Client: One lysine on a loop of my target, the transcriptional regulator MraZ, sits among aromatic and acidic side chains of my 91-residue minibinder.

The target sequence is: MISFIGKYYHNLDQKGRVIMPASLREVLTNKYSSGELYLTNAPFDKALHLYPLEEWLKLEEKIRGLPKSDESVMYFLRRVIASAIPCELDKQGRILIPYEHRQDAGINSAVVIVGQIERIEIWDKATWDSITDPTKVDIKRIQDALAKYGL

The starting binder is: DEEFYELFDKLPAKLQAKIGQAIPSDDPEEARKENKEKFKGESPEIQEALVLFAEMDALEDILEKEPSEEAAKRLEEVMKKLMKLFKKFIQ

The predicted pose of the binder on its target:
Amino acid sequence: MISFIGKYYHNLDQKGRVIMPASLREVLTNKYSSGELYLTNAPFDKALHLYPLEEWLKLEEKIRGLPKSDESVMYFLRRVIASAIPCELDKQGRILIPYEHRQDAGINSAVVIVGQIERIEIWDKATWDSITDPTKVDIKRIQDALAKYGL
Amino acid sequence: DEEFYELFDKLPAKLQAKIGQAIPSDDPEEARKENKEKFKGESPEIQEALVLFAEMDALEDILEKEPSEEAAKRLEEVMKKLMKLFKKFIQ
């Protein structure tokens, strides 16, 4: 596996740790040289994003080129950059999610860990189930919007 | 138990994540030895927190499997030491 893909259901332990799925750990080991990760708030969802160092550095470089006079850019910086922390899996393949990140993402115990190509996402299970329910999504609007990208 | 987690949750997020890197072990003595060696480059207080956090995990695992007055007494001692460190880190 060369990219983060799939969704995986787990529970946090009492200390706020969760196992990283084996398939996603395989990508970390095979594609990336550093074990260093960056955990941050998702910019547009009640969720967390987790980046390998190499992907985090690409994001940082892109952000450096954005105009800070733009209020939307400042929102992104304040939500994503300000919450970012370095972290690492333990020897059992677990990650500890700090309390403030769990609060920000509305994470209680049941989580969904999702591969999203260059990043991993961590969601509260109830939140994930709600936003991915196809009966709650305007499918035609999405189809129309995605057509310009050839999807 | 409640006070312990309240203090842990008040630590800076970066420090919570750092302490979460403690190396797990089934044996409390091995937990202490391995983490002391692994994190000897950290400040003494952070090293001690990692060592005690790993020992706490090992003791909790023992107590989940069967009762032990010795493990319970040590666990209480370890948690008190950790809370004292956490109070210093918060200030």
């Amino acid at each position: 596996m060369i990219s983060f893909i799939g969704k995986y259901y787990h529970n946090l332990d009492q200390k706020g740790r969760v196992i990283m799925p084996a398939s996603l750990r395989e990508v970390l080991t095979n594609k990336y040289s550093s074990g260093e990760l960056y955990l941050t708030n998702a910019p547009f969802d009640k969720a967390l994003h987790l980046y390998p160092l190499e992907e985090w550095l690409k994001l940082e470089e892109k952000i450096r080129g954005l105009p800070k006079s733009d209020e939307s850019v400042m929102y992104f910086l304040r939500r994503v950059i300000a919450s970012a922390i370095p972290c690492e899996l333990d020897k059992q393949g677990r990650i500890l999610i700090p309390y403030e990140h769990r609060q920000d993402a509305g994470i209680n115990s049941a989580v969904v860990i999702v591969g999203q190509i260059e990043r991993i996402e961590i969601w509260d299970k109830a939140t994930w189930d709600s936003i991915t329910d196809p009966t709650k999504v305007d499918i035609k609007r999405i189809q129309d919007a995605l057509a310009k990208y050839g999807l | 138990d409640e006070e312990f987690y309240e203090l842990f949750d008040k630590l800076p997020a970066k420090l919570q994540a750092k302490i979460g890197q403690a190396i797990p072990s089934d044996d409390p003595e091995e937990a202490r030895k391995e983490n002391k060696e692994k994190f000897k480059g950290e400040s003494p207080e952070i090293q001690e927190a990692l060592v005690l956090f790993a020992e706490m995990d090992a003791l909790e695992d023992i107590l989940e499997k069967e009762p032990s007055e010795e493990a319970a007494k040590r666990l209480e001692e370890v948690m008190k030491k950790l809370m004292k460190l956490f109070k210093k880190f918060i200030q």

Consultant: That is target K15, which meets binder helices 1 and 4. All structures and binding outcomes here are computer predictions, not measurements. Each mutant is compared with the parent, the best design so far.

Client: Binder I23, in a loop, rests against target K91, and E34 in helix 3 forms a salt bridge with it. Is the I23L, E34Q mutant predicted to bind worse than the parent?

Consultant: Yes, worse. Both new side chains only graze K91. Lost packing or lost charge could be responsible.

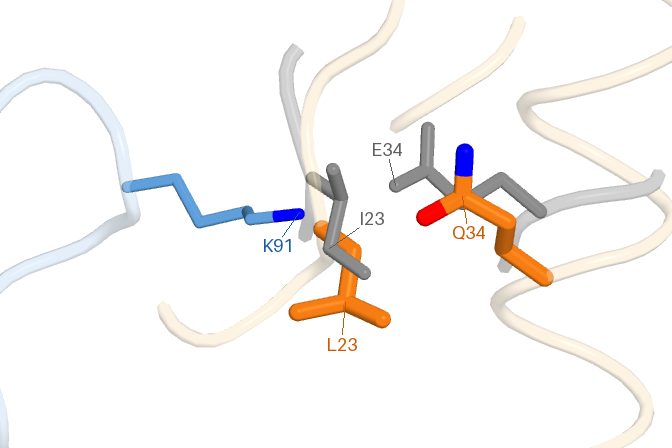
Binder I23L and E34Q beside target K91, with old side chains gray, new ones orange and target residues blue. These views use one predicted model apiece and draw its polar contacts as dashes; the text follows the consensus of the predictions, so the two can differ.

Client: Is E34L alone, replacing that salt-bridging glutamate, expected to keep, gain or lose binding?

Consultant: It is likely to lose binding. Leucine makes no lasting target contact, so the charge pair with K91 probably helps in this parent.

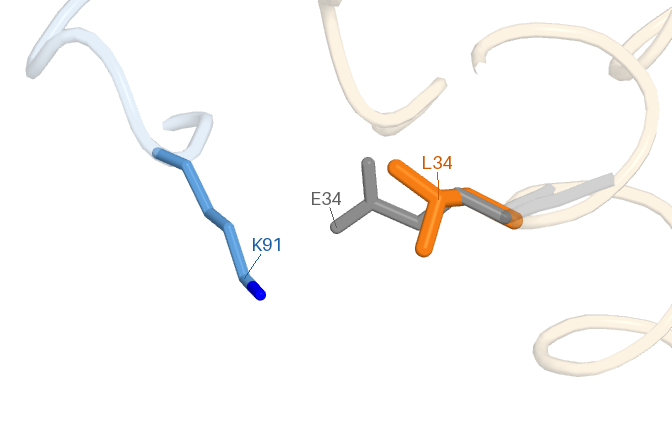
Binder E34L near target K91.

Client: Binder K14, in helix 2, lies against target P86. True or false: K14L would favor binding.

Consultant: False; predicted binding is about the same, so the parent stays. Leucine also touches P86, suggesting that this contact needs hydrocarbon more than charge.

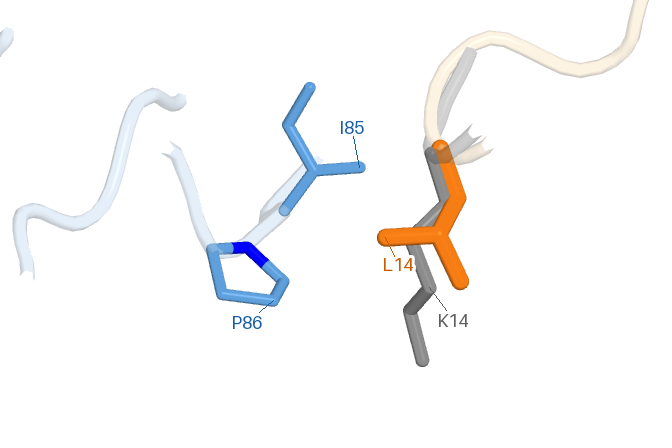
Binder K14L with target I85 and P86.

Client: Binder A17, also in helix 2, just brushes target I85, P86, C87 and L96. Is A17M enhancing, neutral or detrimental for affinity?

Consultant: Detrimental, in the prediction. Methionine reaches target I85, C87, L96 and P98, but binder A13, K14 and Q21 lose their contacts with I85, P86 and E88, respectively. The extra bulk may prop the helix away from the surface.

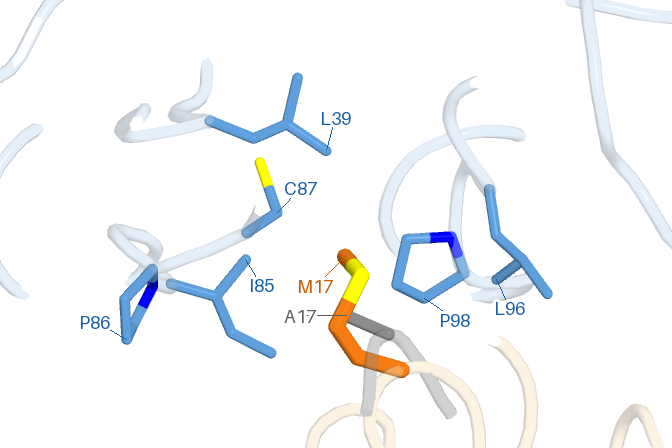
Binder A17M among target L39, I85, P86, C87, L96 and P98.

Client: Binder D9, in helix 1, touches target Y99 and pairs with R102, while K14 touches P86. Assess whether D9K with K14R damages binding.

Consultant: It doesn't; predicted binding improves, and this becomes the parent. K9 and R14 still touch Y99 and P86, and the salt bridge to R102 is gone. The contacts don't explain the gain, and neither mutation can be credited alone.

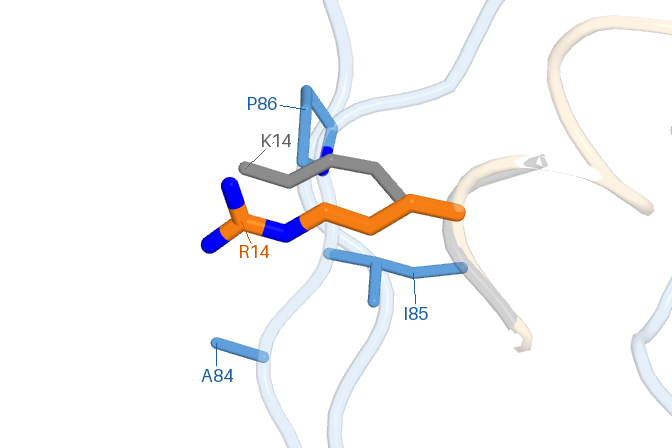
Binder K14R beside target A84, I85 and P86.

Client: Binder F8 sits on target L96 and K9 on Y99. Q16, in helix 2, lies against P98 and hydrogen-bonds to the Y99 backbone. Is it correct that F8V, K9W, Q16V outperforms the parent?

Consultant: Incorrect; it is predicted to bind far worse, and the model cannot place it reliably. Valine has less reach than phenylalanine and cannot supply glutamine's hydrogen bond, but any of the mutations could be at fault.

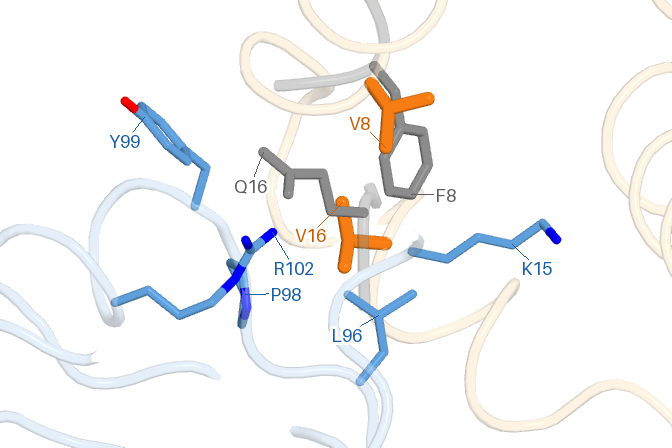
Binder Q16V and F8V, overlaid on the earlier design's pose, with target K15, L96, P98, Y99 and R102.

Client: Binder Y5, in helix 1, touches target Q14 and K15; K9 touches Y99, and E34 pairs with K91. Is Y5L, K9R, E34I predicted to bind worse?

Consultant: No, they're comparable, and the parent stays. L5 keeps only Q14, R9 keeps Y99 but approaches the like-charged target R102, and I34 has no stable contact. The K91 salt bridge thus seems dispensable here, unless the other mutations offset its loss.

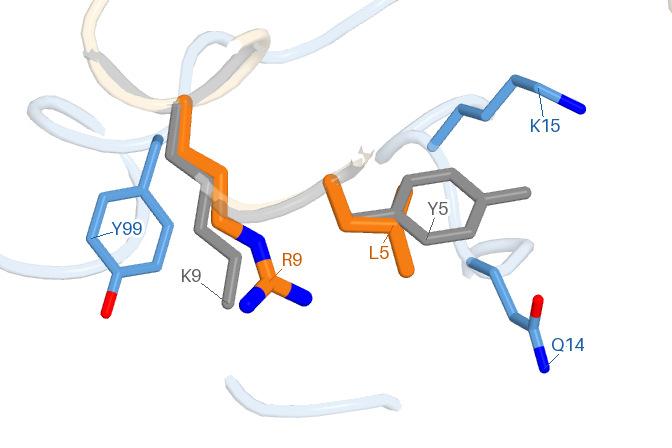
Binder Y5L and K9R with target Q14, K15 and Y99.

Client: Binder R14 rests on target P86, and D57 in helix 4 forms salt bridges with target K15 and R17. Should R14K with D57Y keep, gain or lose binding?

Consultant: It is likely to lose a great deal. K14 still touches P86, while Y57 lies against K15 and R17 without balancing their charge. I suspect the lost salt bridges, though reverting position 14 may contribute.

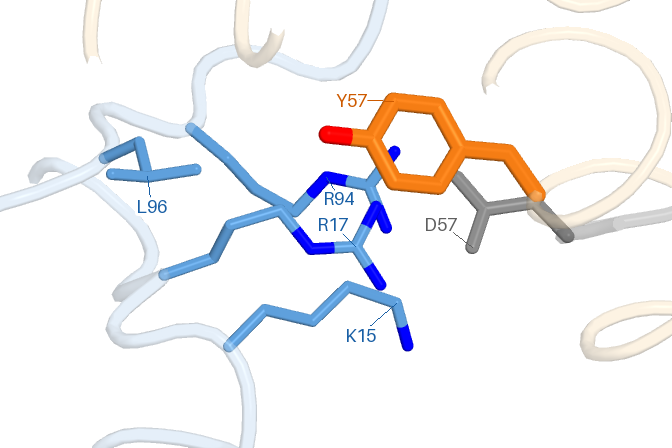
Binder D57Y with target K15, R17, R94 and L96.

Client: Y5F removes the hydroxyl from the binder tyrosine touching target Q14 and K15. True or false: it would favor binding.

Consultant: False; computed binding is essentially unaffected, so it isn't kept. Like leucine, phenylalanine retains Q14 and lets go of K15, which suggests a tolerant position.

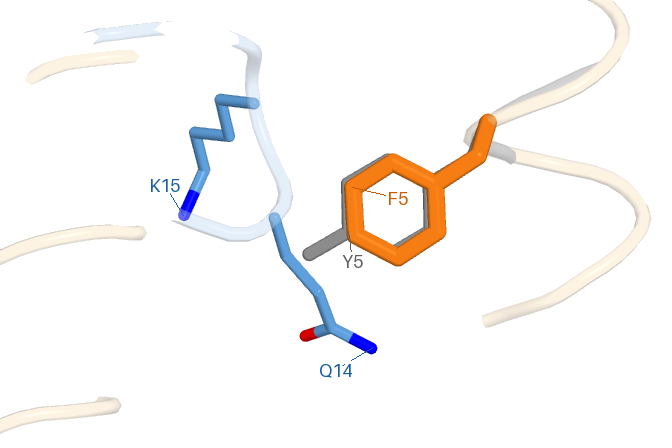
Binder Y5F beside target Q14 and K15.

Client: Binder A22, in a loop, skims target D90, and D57 pairs with K15 and R17. How would you classify the effect of A22V with D57Y on affinity?

Consultant: Strongly detrimental, as predicted, with no dependable binding arrangement. Both mutants carrying D57Y fare badly, which points toward the aspartate, although it is never changed alone and valine may also disturb the loop.

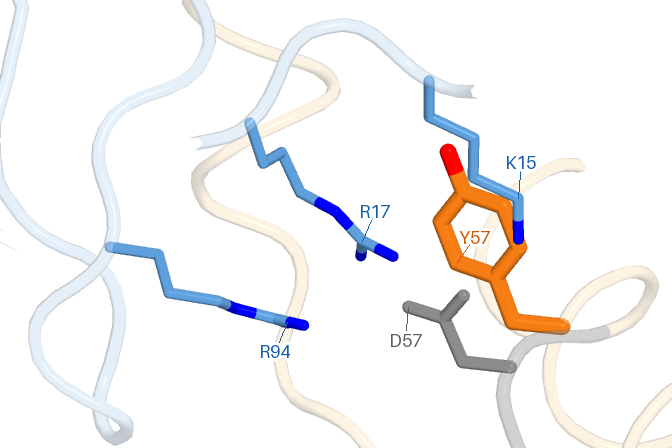
Binder D57Y near target K15, R17 and R94.

Client: In binder helix 4, F53 and M56 press against target K15, and E60 forms a salt bridge with it. Assess whether F53W, M56F, E60D damages binding.

Consultant: It doesn't; modelled binding improves, and all three carry forward. W53 and F56 lie against K15, and D60 keeps the salt bridge. Binder D57 now also packs against K15 and pairs with target R94. Broad rings plausibly cradle the lysine's hydrocarbon stem while the acids hold its tip, but the gain belongs to the set.

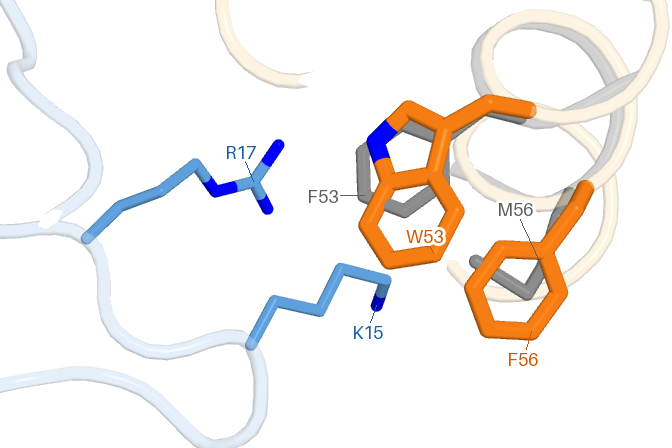
Binder F53W and M56F with target K15 and R17.

Client: Binder Q16 touches target P98 and bonds to the Y99 backbone, while F56 touches K15. Is it correct that Q16N with F56M outperforms the parent?

Consultant: Incorrect; the prediction is far worse and yields no trustworthy placement. Asparagine may be too short for the backbone bond, and methionine removes a ring from K15. Their effects can't be separated.

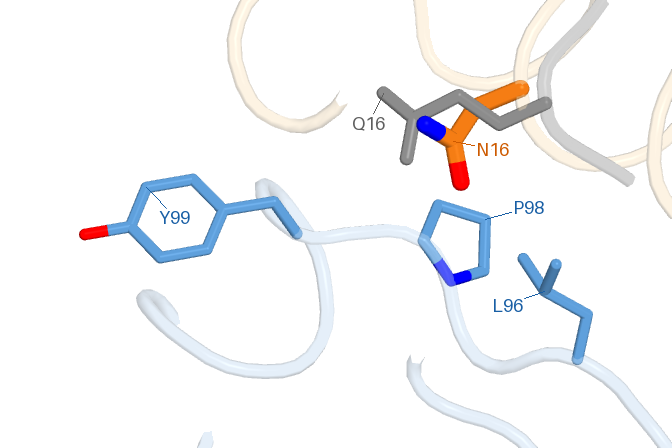
Binder Q16N with target L96, P98 and Y99.

Client: Binder W53 lies against target K15. Is W53Y predicted to bind worse than the parent?

Consultant: Yes, worse. Tyrosine scarcely reaches K15. Binder I23 picks up target K91, but R14 loses P86, and D57 loses its K15 packing and R94 salt bridge. The larger tryptophan ring probably helps seat its neighbors.

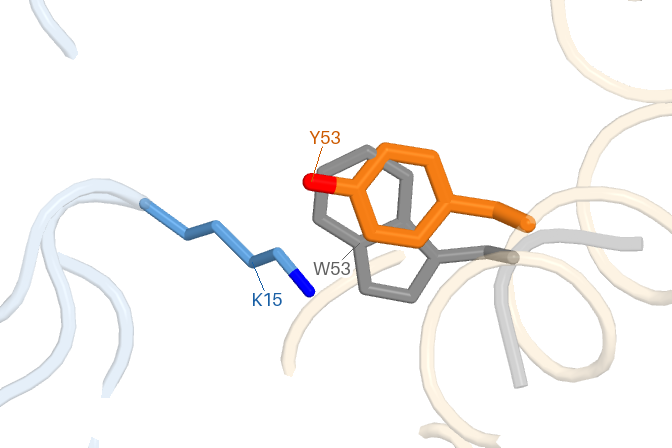
Binder W53Y beside target K15.

Client: Is Q16W, replacing the binder glutamine that touches target P98 and bonds to Y99, expected to keep, gain or lose binding?

Consultant: It is likely to lose heavily. Tryptophan spreads over target L96, I97, P98 and Y99, but the backbone hydrogen bond disappears. Binder F8 shifts from L96 to K15, and A13 loses I85 and P98, while binder A17 and I19 pick up I85 and L96. The new packing apparently cannot replace that bond and the original fit.

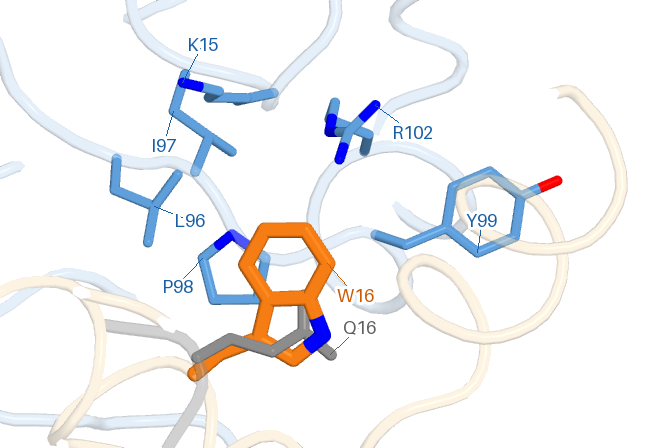
Binder Q16W among target K15, L96, I97, P98, Y99 and R102.

Client: Binder Q21, in helix 2, touches target E88. True or false: Q21A would favor binding.

Consultant: True, in the prediction, and it becomes the parent. Alanine still touches E88, and binder K38 in helix 3 gains a salt bridge with that glutamate. The smaller side chain may clear room for the lysine.

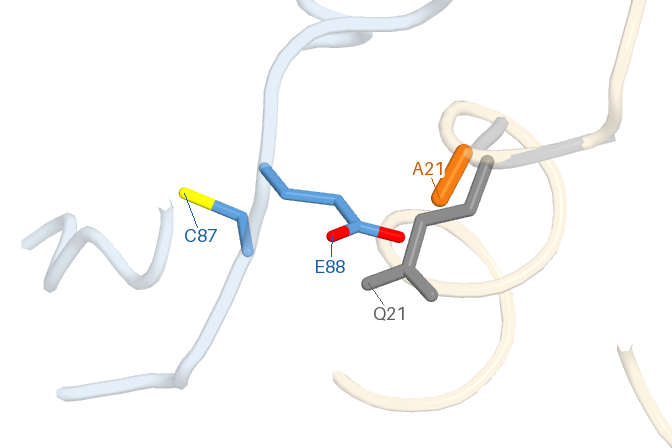
Binder Q21A with target C87 and E88.

Client: Which design is best overall?

Consultant: That one, carrying D9K, K14R, Q21A, F53W, M56F and E60D. It is predicted to bind far better than the start, with a confidently modelled interface.

Its sequence is: DEEFYELFKKLPARLQAKIGAAIPSDDPEEARKENKEKFKGESPEIQEALVLWAEFDALDDILEKEPSEEAAKRLEEVMKKLMKLFKKFIQ

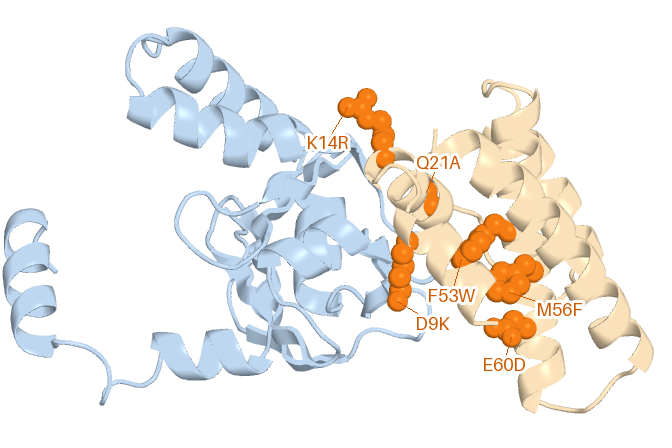
The whole final complex, with the target pale blue, the binder pale orange and side chains that differ from the start as orange spheres.

Client: What does this target want from a binder?

Consultant: The predictions favor surrounding target K15 with rings and acids: binder W53 and F56 for packing, D60 for charge, and D57 pairing with both K15 and R17. They also favor binder Q16, whose amide reaches the target's Y99 backbone.

Along target I85, P86, L96 and P98, the best design places binder F8, a small A13 and a long R14, with K9 against Y99. Alanine suits binder position 21, where it appears to let K38 pair with target E88. Binder position 5 tolerates leucine or phenylalanine, and E34's value seems to depend on context.

The predictions argue against bulk at binder positions 16 and 17, tyrosine at 53 and, less certainly, giving up the acid at 57. Extra contact from one large side chain is a poor trade when it unseats its neighbors.